# Substitutions in a nanobody against a VapC45 PIN-like domain

The target is a VapC45 PIN-like domain-containing protein from Flavobacteriaceae.

Target sequence: MMKIYIDSNYPRPVLKILEDVHNLQKQKKYEIERWEDNEINENDLKDSIFLVVDFQKKGISIPIIKQSEEGYKTIVCRVMDEKIDRFEFAMTVLRVWPHIIEKSDSKDKLFSFNYGGKKLRGVKIKNE

Starting nanobody, numbered sequentially along the chain: QVQLVESGGGLVQAGGSLRLSCAASGFIEGIERRAWYRQAPGKEREWVAAIVTDTGATRYADSVKGRFTISRDNAKNTVYLQMNSLKPEDTAVYYCNVLRDDDLFTFSYYWGQGTQVTVSA

The predicted pose of the binder on its target:
Amino acid sequence: MMKIYIDSNYPRPVLKILEDVHNLQKQKKYEIERWEDNEINENDLKDSIFLVVDFQKKGISIPIIKQSEEGYKTIVCRVMDEKIDRFEFAMTVLRVWPHIIEKSDSKDKLFSFNYGGKKLRGVKIKNE
Amino acid sequence: QVQLVESGGGLVQAGGSLRLSCAASGFIEGIERRAWYRQAPGKEREWVAAIVTDTGATRYADSVKGRFTISRDNAKNTVYLQMNSLKPEDTAVYYCNVLRDDDLFTFSYYWGQGTQVTVSA
Repeated sequence: MMKIYIDSNYPRPVLKILEDVHNLQKQKKYEIERWEDNEINENDLKDSIFLVVDFQKKGISIPIIKQSEEGYKTIVCRVMDEKIDRFEFAMTVLRVWPHIIEKSDSKDKLFSFNYGGKKLRGVKIKNE
Repeated sequence: QVQLVESGGGLVQAGGSLRLSCAASGFIEGIERRAWYRQAPGKEREWVAAIVTDTGATRYADSVKGRFTISRDNAKNTVYLQMNSLKPEDTAVYYCNVLRDDDLFTFSYYWGQGTQVTVSA
């Protein structure tokens, strides 16, 4: 079963809403886990999705790019503001959630969406 | 509002150690996690370590695992970064970052002013 690891930059009430909506599905392929320590099951690497937050104003932080290059499928929420509306954040994540699940089958390893945005987009890594 | 003040930076030789502190003041109830970031000259800011308030769980960037330890003192509203076996590559301004669950409709990410760490060969 695929696991979706969500880092501690996602506020807990947003995670709770997401978990409750996700777990009400009659058929689900995924377990959601908090990524709060460094322990990851080695069998989960290739099939797992990693949700992170990035505060970069331009591009994506290098450690996140390196994570995707190491085979970790990584979904980046870009946050430009210091103050975040809790309902907008929850709506953003729920709005893009089906697209995140759809990308589990993609060969691409790095995707992003913006806080307040509507779309999940692939991130191209040039000339590695 | 939350105010964050980093301290403990300085100049140290490679192989040495430093302990950074980040003291939080103001409306500190509702802090969900605290983190350290760093920014080397000409580079983007990068995550270093985080500690979750409720559980105390810690996570580290691969580049610092085994050398750095994040910890907290809740009585002083302070988070620490113990940096051992320092390398020239660790030279950067280190920033404290806090995610806080505000009382009404908002979450906030707060940043400190940073403290300089310089590691000489």

All structures and outcomes here are computed predictions, untested by experiment.

## Candidate 1: R33S

R33, in the nanobody's CDR1, rests against target S8 and hydrogen-bonds to target N9. R33S is expected to weaken binding, so the starting design remains the incumbent, the best so far. The variant cannot be placed reliably on the target. Serine is probably too short to replace arginine's contacts.

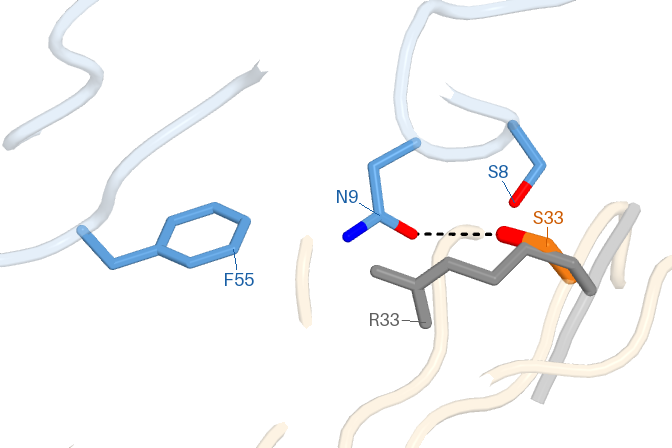
R33S beside target S8, N9 and F55, with the old side chain gray, the new one orange and target residues blue. Each close-up shows one of several predicted models, with close polar atoms joined by dashes; the discussion ignores those that don't recur across predictions.

## Candidate 2: D54E/R59Y/D102G

In CDR2, D54 forms a salt bridge with target R12, while R59 lies along target W35 through N38 and hydrogen-bonds to the W35 backbone. D102, in CDR3, has no stable partner.

In predicted binding, this variant falls far below the incumbent. No dependable pose emerges. Removing a positive charge beside the target's acidic E36 and D37 could be costly, but the three effects cannot be separated.

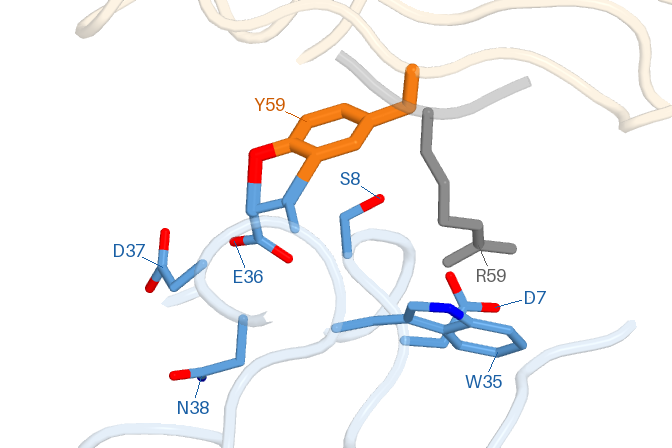
R59Y with target D7, S8 and W35 through N38.

## Candidate 3: A57G/D102E/L104G

A57, in CDR2, sits against target E36. In CDR3, D102 makes no lasting contact, and L104 hydrogen-bonds through its backbone to target R86.

The trio seems to help modelled binding and becomes the incumbent. G57 only grazes target E36, E102 has no steady partner, and G104 keeps the backbone bond, which needs no side chain. Binder R33 adds contacts with target S8 and N9, and binder T55 bonds to target E36. Binder Y37 and D101 lose their links to target N9 and R86, respectively. The glycines may let the loops settle differently, though no single substitution can be credited.

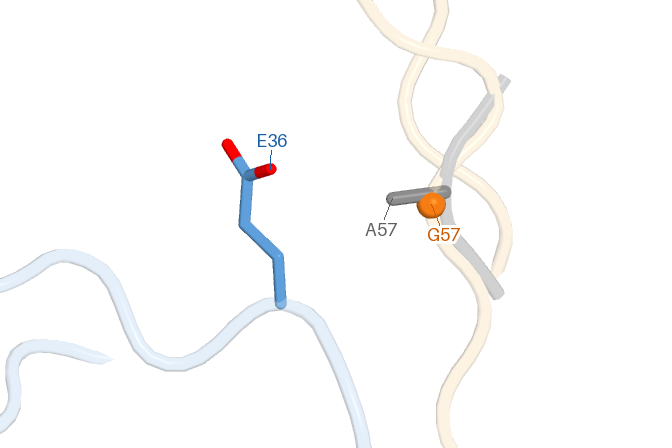
A57G beside target E36.

## Candidate 4: R100F

R100, in CDR3, has no consistent contact with the target. R100F is expected to improve binding and is carried forward. F100 has no consistent contact either, so the contacts do not explain the gain.

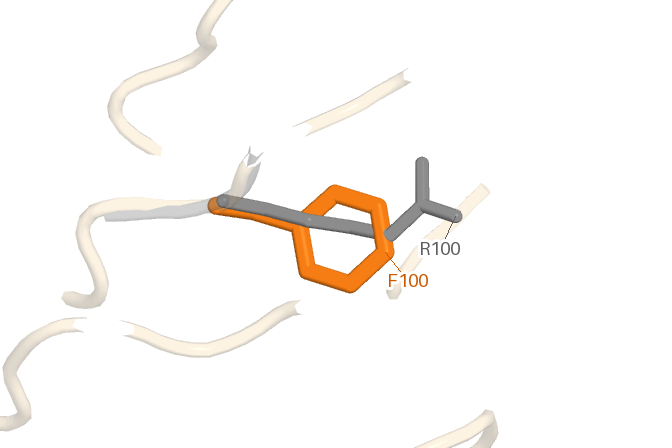
R100F, with no target residue near enough to draw.

## Candidate 5: E32F/S108A

E32, in CDR1, lies against target R12 and hydrogen-bonds to its backbone. S108, in CDR3, hydrogen-bonds to target K83.

The variant greatly underperforms the incumbent in predicted binding. Its placement is uncertain. Both substitutions remove a hydrogen-bonding group, and this pair alone cannot show which loss matters.

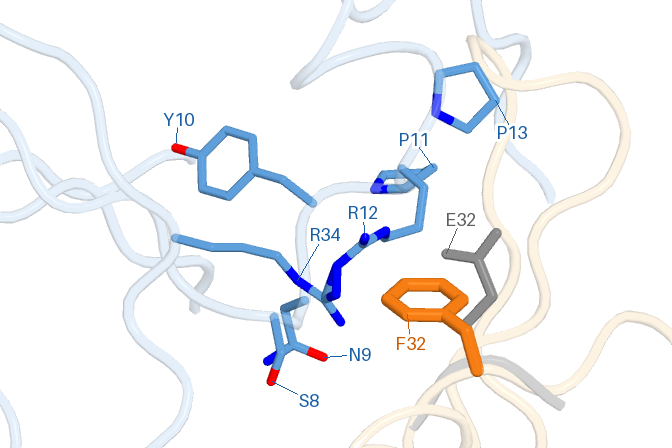
E32F overlaid on the earlier design's pose, with target S8 through P13 and R34.

## Candidate 6: G57N/N97L

G57 in CDR2 brushes target E36, and N97 in CDR3 brushes target N9. These substitutions seem to hurt modelled binding badly and are dropped. There is no reliable structure to inspect. Position 57 may have little room, or leucine may suit its surroundings less well than a polar amide.

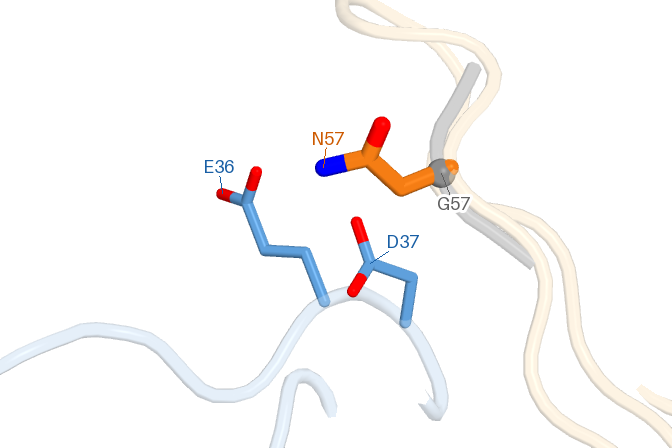
G57N overlaid on the earlier design's pose, with target E36 and D37.

## Candidate 7: E102L/F107L/Y109N

All three positions lie in CDR3. In the current incumbent, E102 forms a salt bridge with target K83. F107 nestles against target P11, P13, I84 and R86, while Y109 covers target F55, V79 and I84 and hydrogen-bonds to the target's N9 backbone. These two aromatics also pair backbone to backbone with target I84 and E82, respectively.

E102L/F107L/Y109N is expected to weaken binding sharply and is set aside. No clear pose results. Losing two rings from a largely nonpolar surface, along with a charge pair, is a plausible cause.

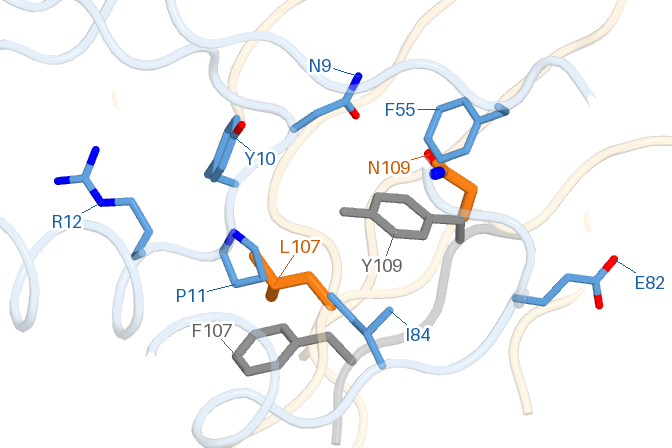
F107L/Y109N overlaid on the earlier design's pose, with target N9 through R12, F55, E82 and I84.

## Candidate 8: R34M/S108A

The binder's R34, in CDR1, has no steady target contact, and S108 hydrogen-bonds to target K83. The variant outperforms the incumbent in predicted binding and replaces it.

M34 also lacks a steady partner, and A108 only skims target E82 and K83. Binder E32 and T53 gain hydrogen bonds to target R12, and binder Y37 regains its bond to target N9, while binder T55 leaves target E36. A repulsive approach between binder D54 and target E36 also disappears. The benefit may therefore be indirect. Since S108A is tolerated here, E32F becomes the likelier culprit in candidate 5.

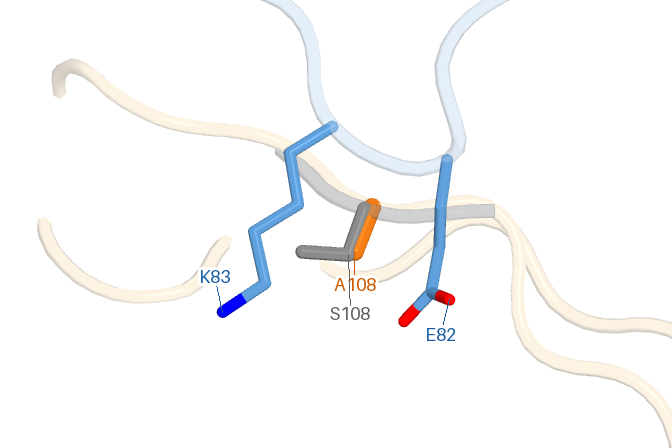
S108A beside target E82 and K83.

## Candidate 9: F107W/A108M

F107 occupies the patch formed by target P11, P13, I84 and R86, and A108 lightly touches target E82 and K83. Enlarging both seems to hurt computed binding severely, so the incumbent stays. The variant has no trustworthy pose. Extra bulk may disturb the pairing of CDR3 with the target backbone.

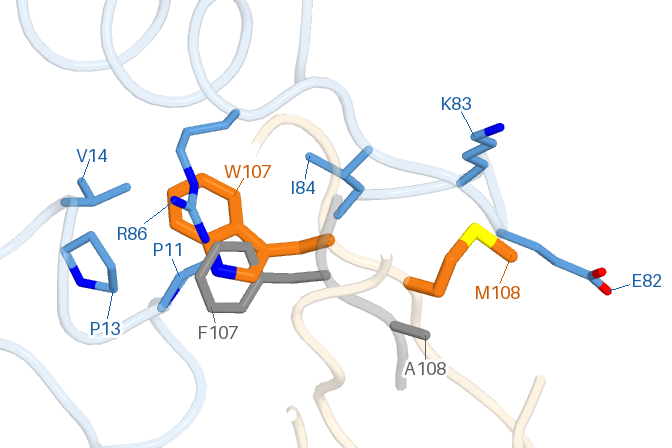
F107W/A108M with target P11, P13, V14, E82, K83, I84 and R86.

## Candidate 10: E32F/V52A/F105Y

E32 holds target R12, and V52 in CDR2 leans on target R34 and E36. F105, in CDR3, touches target F87 and shares a backbone bond with target R86.

The combination is expected to weaken binding greatly and is not kept. Its contacts cannot be read with confidence. E32F is again suspect, although the smaller alanine or the added hydroxyl could contribute.

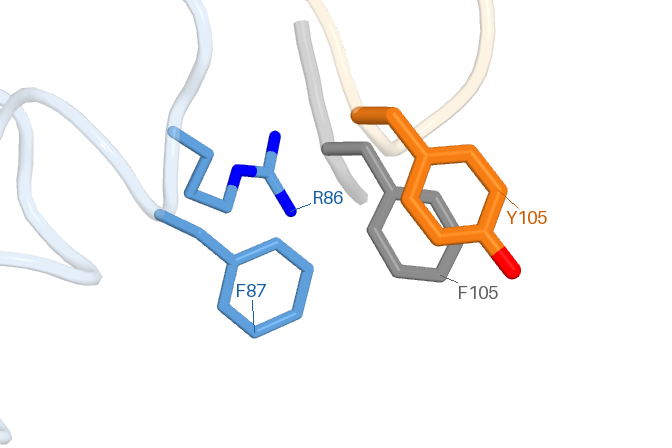
F105Y beside target R86 and F87.

## Candidate 11: Y110H

Y110, at the end of CDR3, rests on target E82. The Y110H variant trails the incumbent by a wide margin in predicted binding.

H110 hydrogen-bonds to target E82, and contacts appear around CDR2. However, binder E32 and T53 each lose a bond to target R12, and binder R33 loses one to target S8. Tyrosine's broader ring may help position the whole nanobody, a role that a new hydrogen bond need not fill.

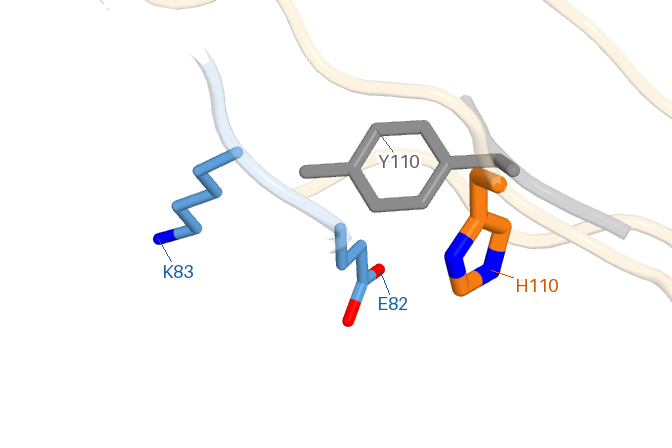
Y110H beside target E82 and K83.

## Candidate 12: T55K/T106M/Y110N

T55, in CDR2, hydrogen-bonds to target R34 and D37. In CDR3, T106 meets target K83 and Y110 meets target E82.

This set seems very damaging to modelled binding and is discarded. No convincing pose is found. Losing Y110 fits the previous result, and lysine near target R34 may add repulsion, but neither effect is isolated.

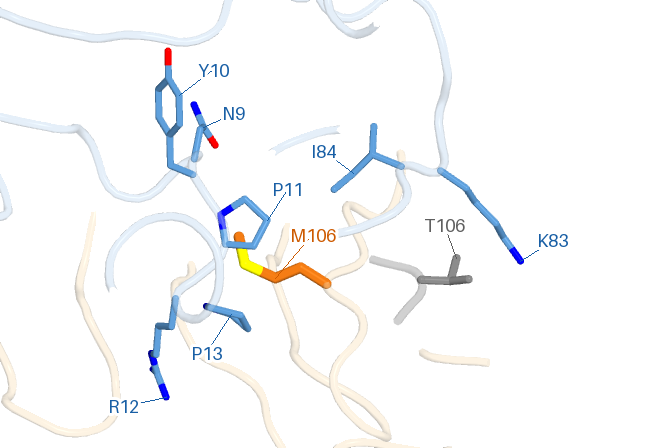
T106M overlaid on the earlier design's pose, with target N9 through P13, K83 and I84.

## Candidate 13: E102L/F107Y/Y109H

E102 pairs with target K83, while F107 and Y109 cover the nonpolar surface around target I84. These substitutions are expected to weaken binding substantially, leaving the incumbent in place.

The pose is unresolved. Unlike candidate 7, this one retains two rings, but their greater polarity may suit the surface poorly. Both candidates also carry E102L, so the lost salt bridge remains an alternative explanation.

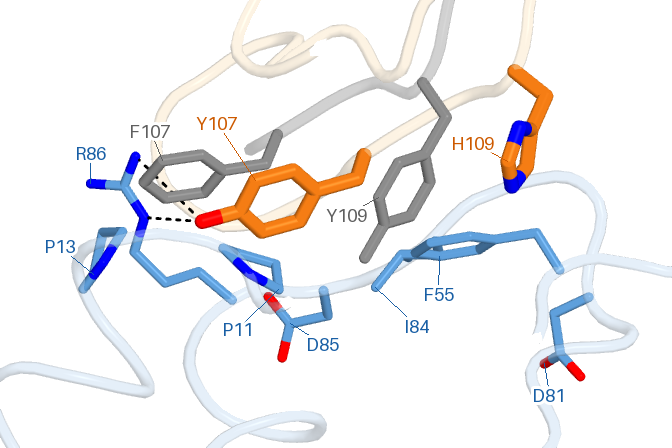
F107Y/Y109H with target P11, P13, F55, D81, I84, D85 and R86.

## Candidate 14: E32W

E32 lies against target R12 and hydrogen-bonds to it through both side chain and backbone. The E32W variant heavily underperforms the incumbent in predicted binding.

W32 spreads over target P11, R12 and P13 but makes neither bond. Despite some gains around CDR2, binder T53, D54 and Y109 lose polar links to target R12, R34 and E82, respectively. Glutamate's hydrogen bonding appears to matter more than added surface, consistent with both E32F candidates.

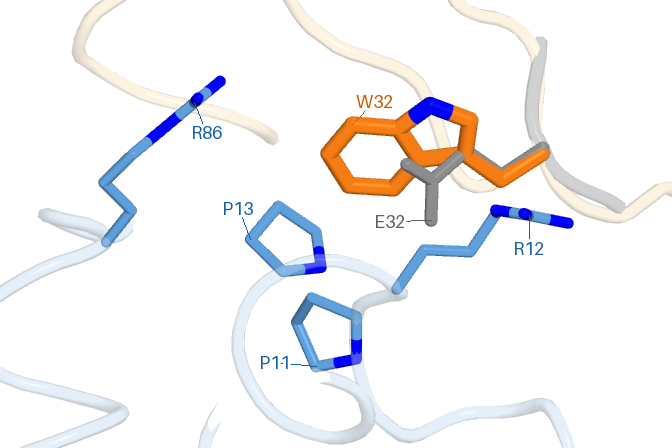
E32W with target P11, R12, P13 and R86.

## Candidate 15: T106S/F107W

T106 rests on target K83, and F107 sits against target P11, P13, I84 and R86. The pair seems to hurt computed binding greatly and is not adopted.

W107 keeps phenylalanine's contacts and adds target V14 and F89, while S106 merely grazes target K83 through R86. Binder D101 regains its salt bridge with target R86, but binder E32 and R33 lose contacts with target R12 and S8, respectively. The larger ring may shift CDR1 out of place, although F107W is never tried alone.

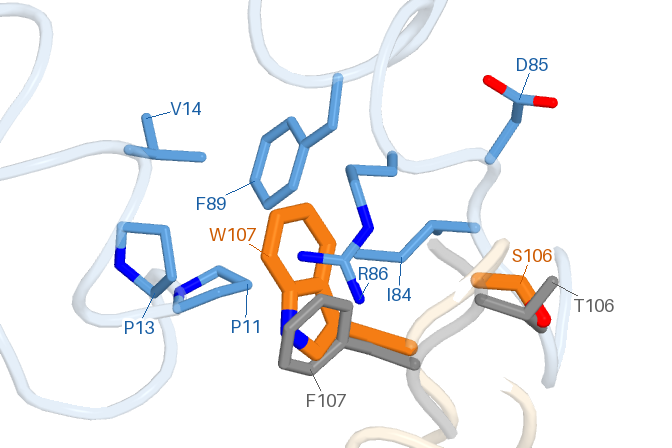
T106S/F107W with target P11, P13, V14, I84, D85, R86 and F89.

## Candidate 16: E32D/R33L/T58K

E32 bonds to target R12, R33 bonds to target S8 and N9, and T58 in CDR2 pairs backbone to backbone with target E36.

E32D/R33L/T58K is expected to weaken binding markedly and is dropped. It yields no reliable pose. Aspartate shortens the acid's reach, and leucine, like serine earlier, probably cannot replace arginine's network. The contribution of T58K is unknown.

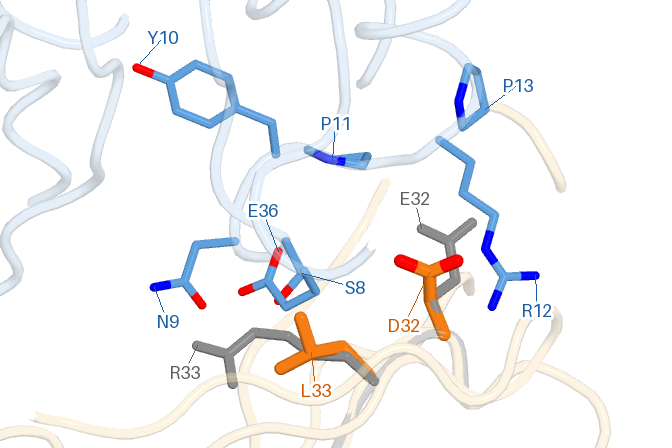
E32D/R33L overlaid on the earlier design's pose, with target S8 through P13 and E36.

## The final design

Candidate 8 is the overall best, carrying R34M/A57G/R100F/D102E/L104G/S108A relative to the start. Its predicted binding is far better than the starting design's, and its interface is modelled with moderate confidence.

Final sequence: QVQLVESGGGLVQAGGSLRLSCAASGFIEGIERMAWYRQAPGKEREWVAAIVTDTGGTRYADSVKGRFTISRDNAKNTVYLQMNSLKPEDTAVYYCNVLFDEDGFTFAYYWGQGTQVTVSA

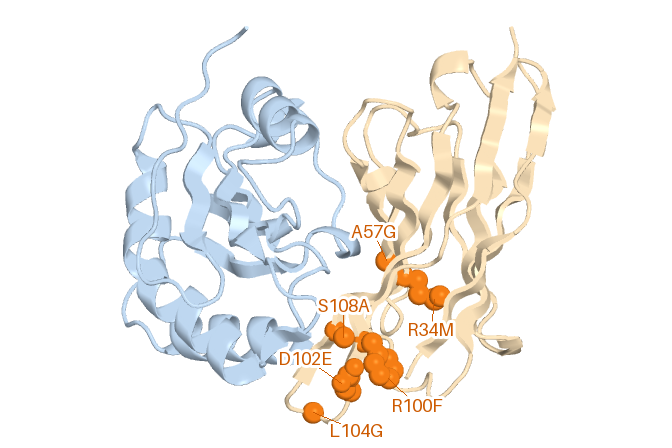
The final complex, with the target pale blue, the binder pale orange and side chains that differ from the start as orange spheres.

## What this target wants from a binder

The predictions favor long, charged side chains in CDR1: E32 for the backbone of target R12, and R33 for target S8 and N9. In CDR3 they favor F107 and Y109 on the nonpolar surface around target I84, Y110 against target E82, and backbone pairing with target E82, I84 and R86. Complementary charges complete the modelled interface, with binder D54 meeting target R12 and R34, binder R59 meeting target D7 and E36, and binder E102 meeting target K83. Of these positions, only 32, 33 and 110 are tested by single substitutions.

The predictions disfavor aromatics at binder position 32, short or nonpolar replacements for R33, and smaller polar residues at 110. Every combination that alters F107 also fares poorly, even when it adds contacts. The predicted gains come from changing peripheral side chains while leaving the central ones intact.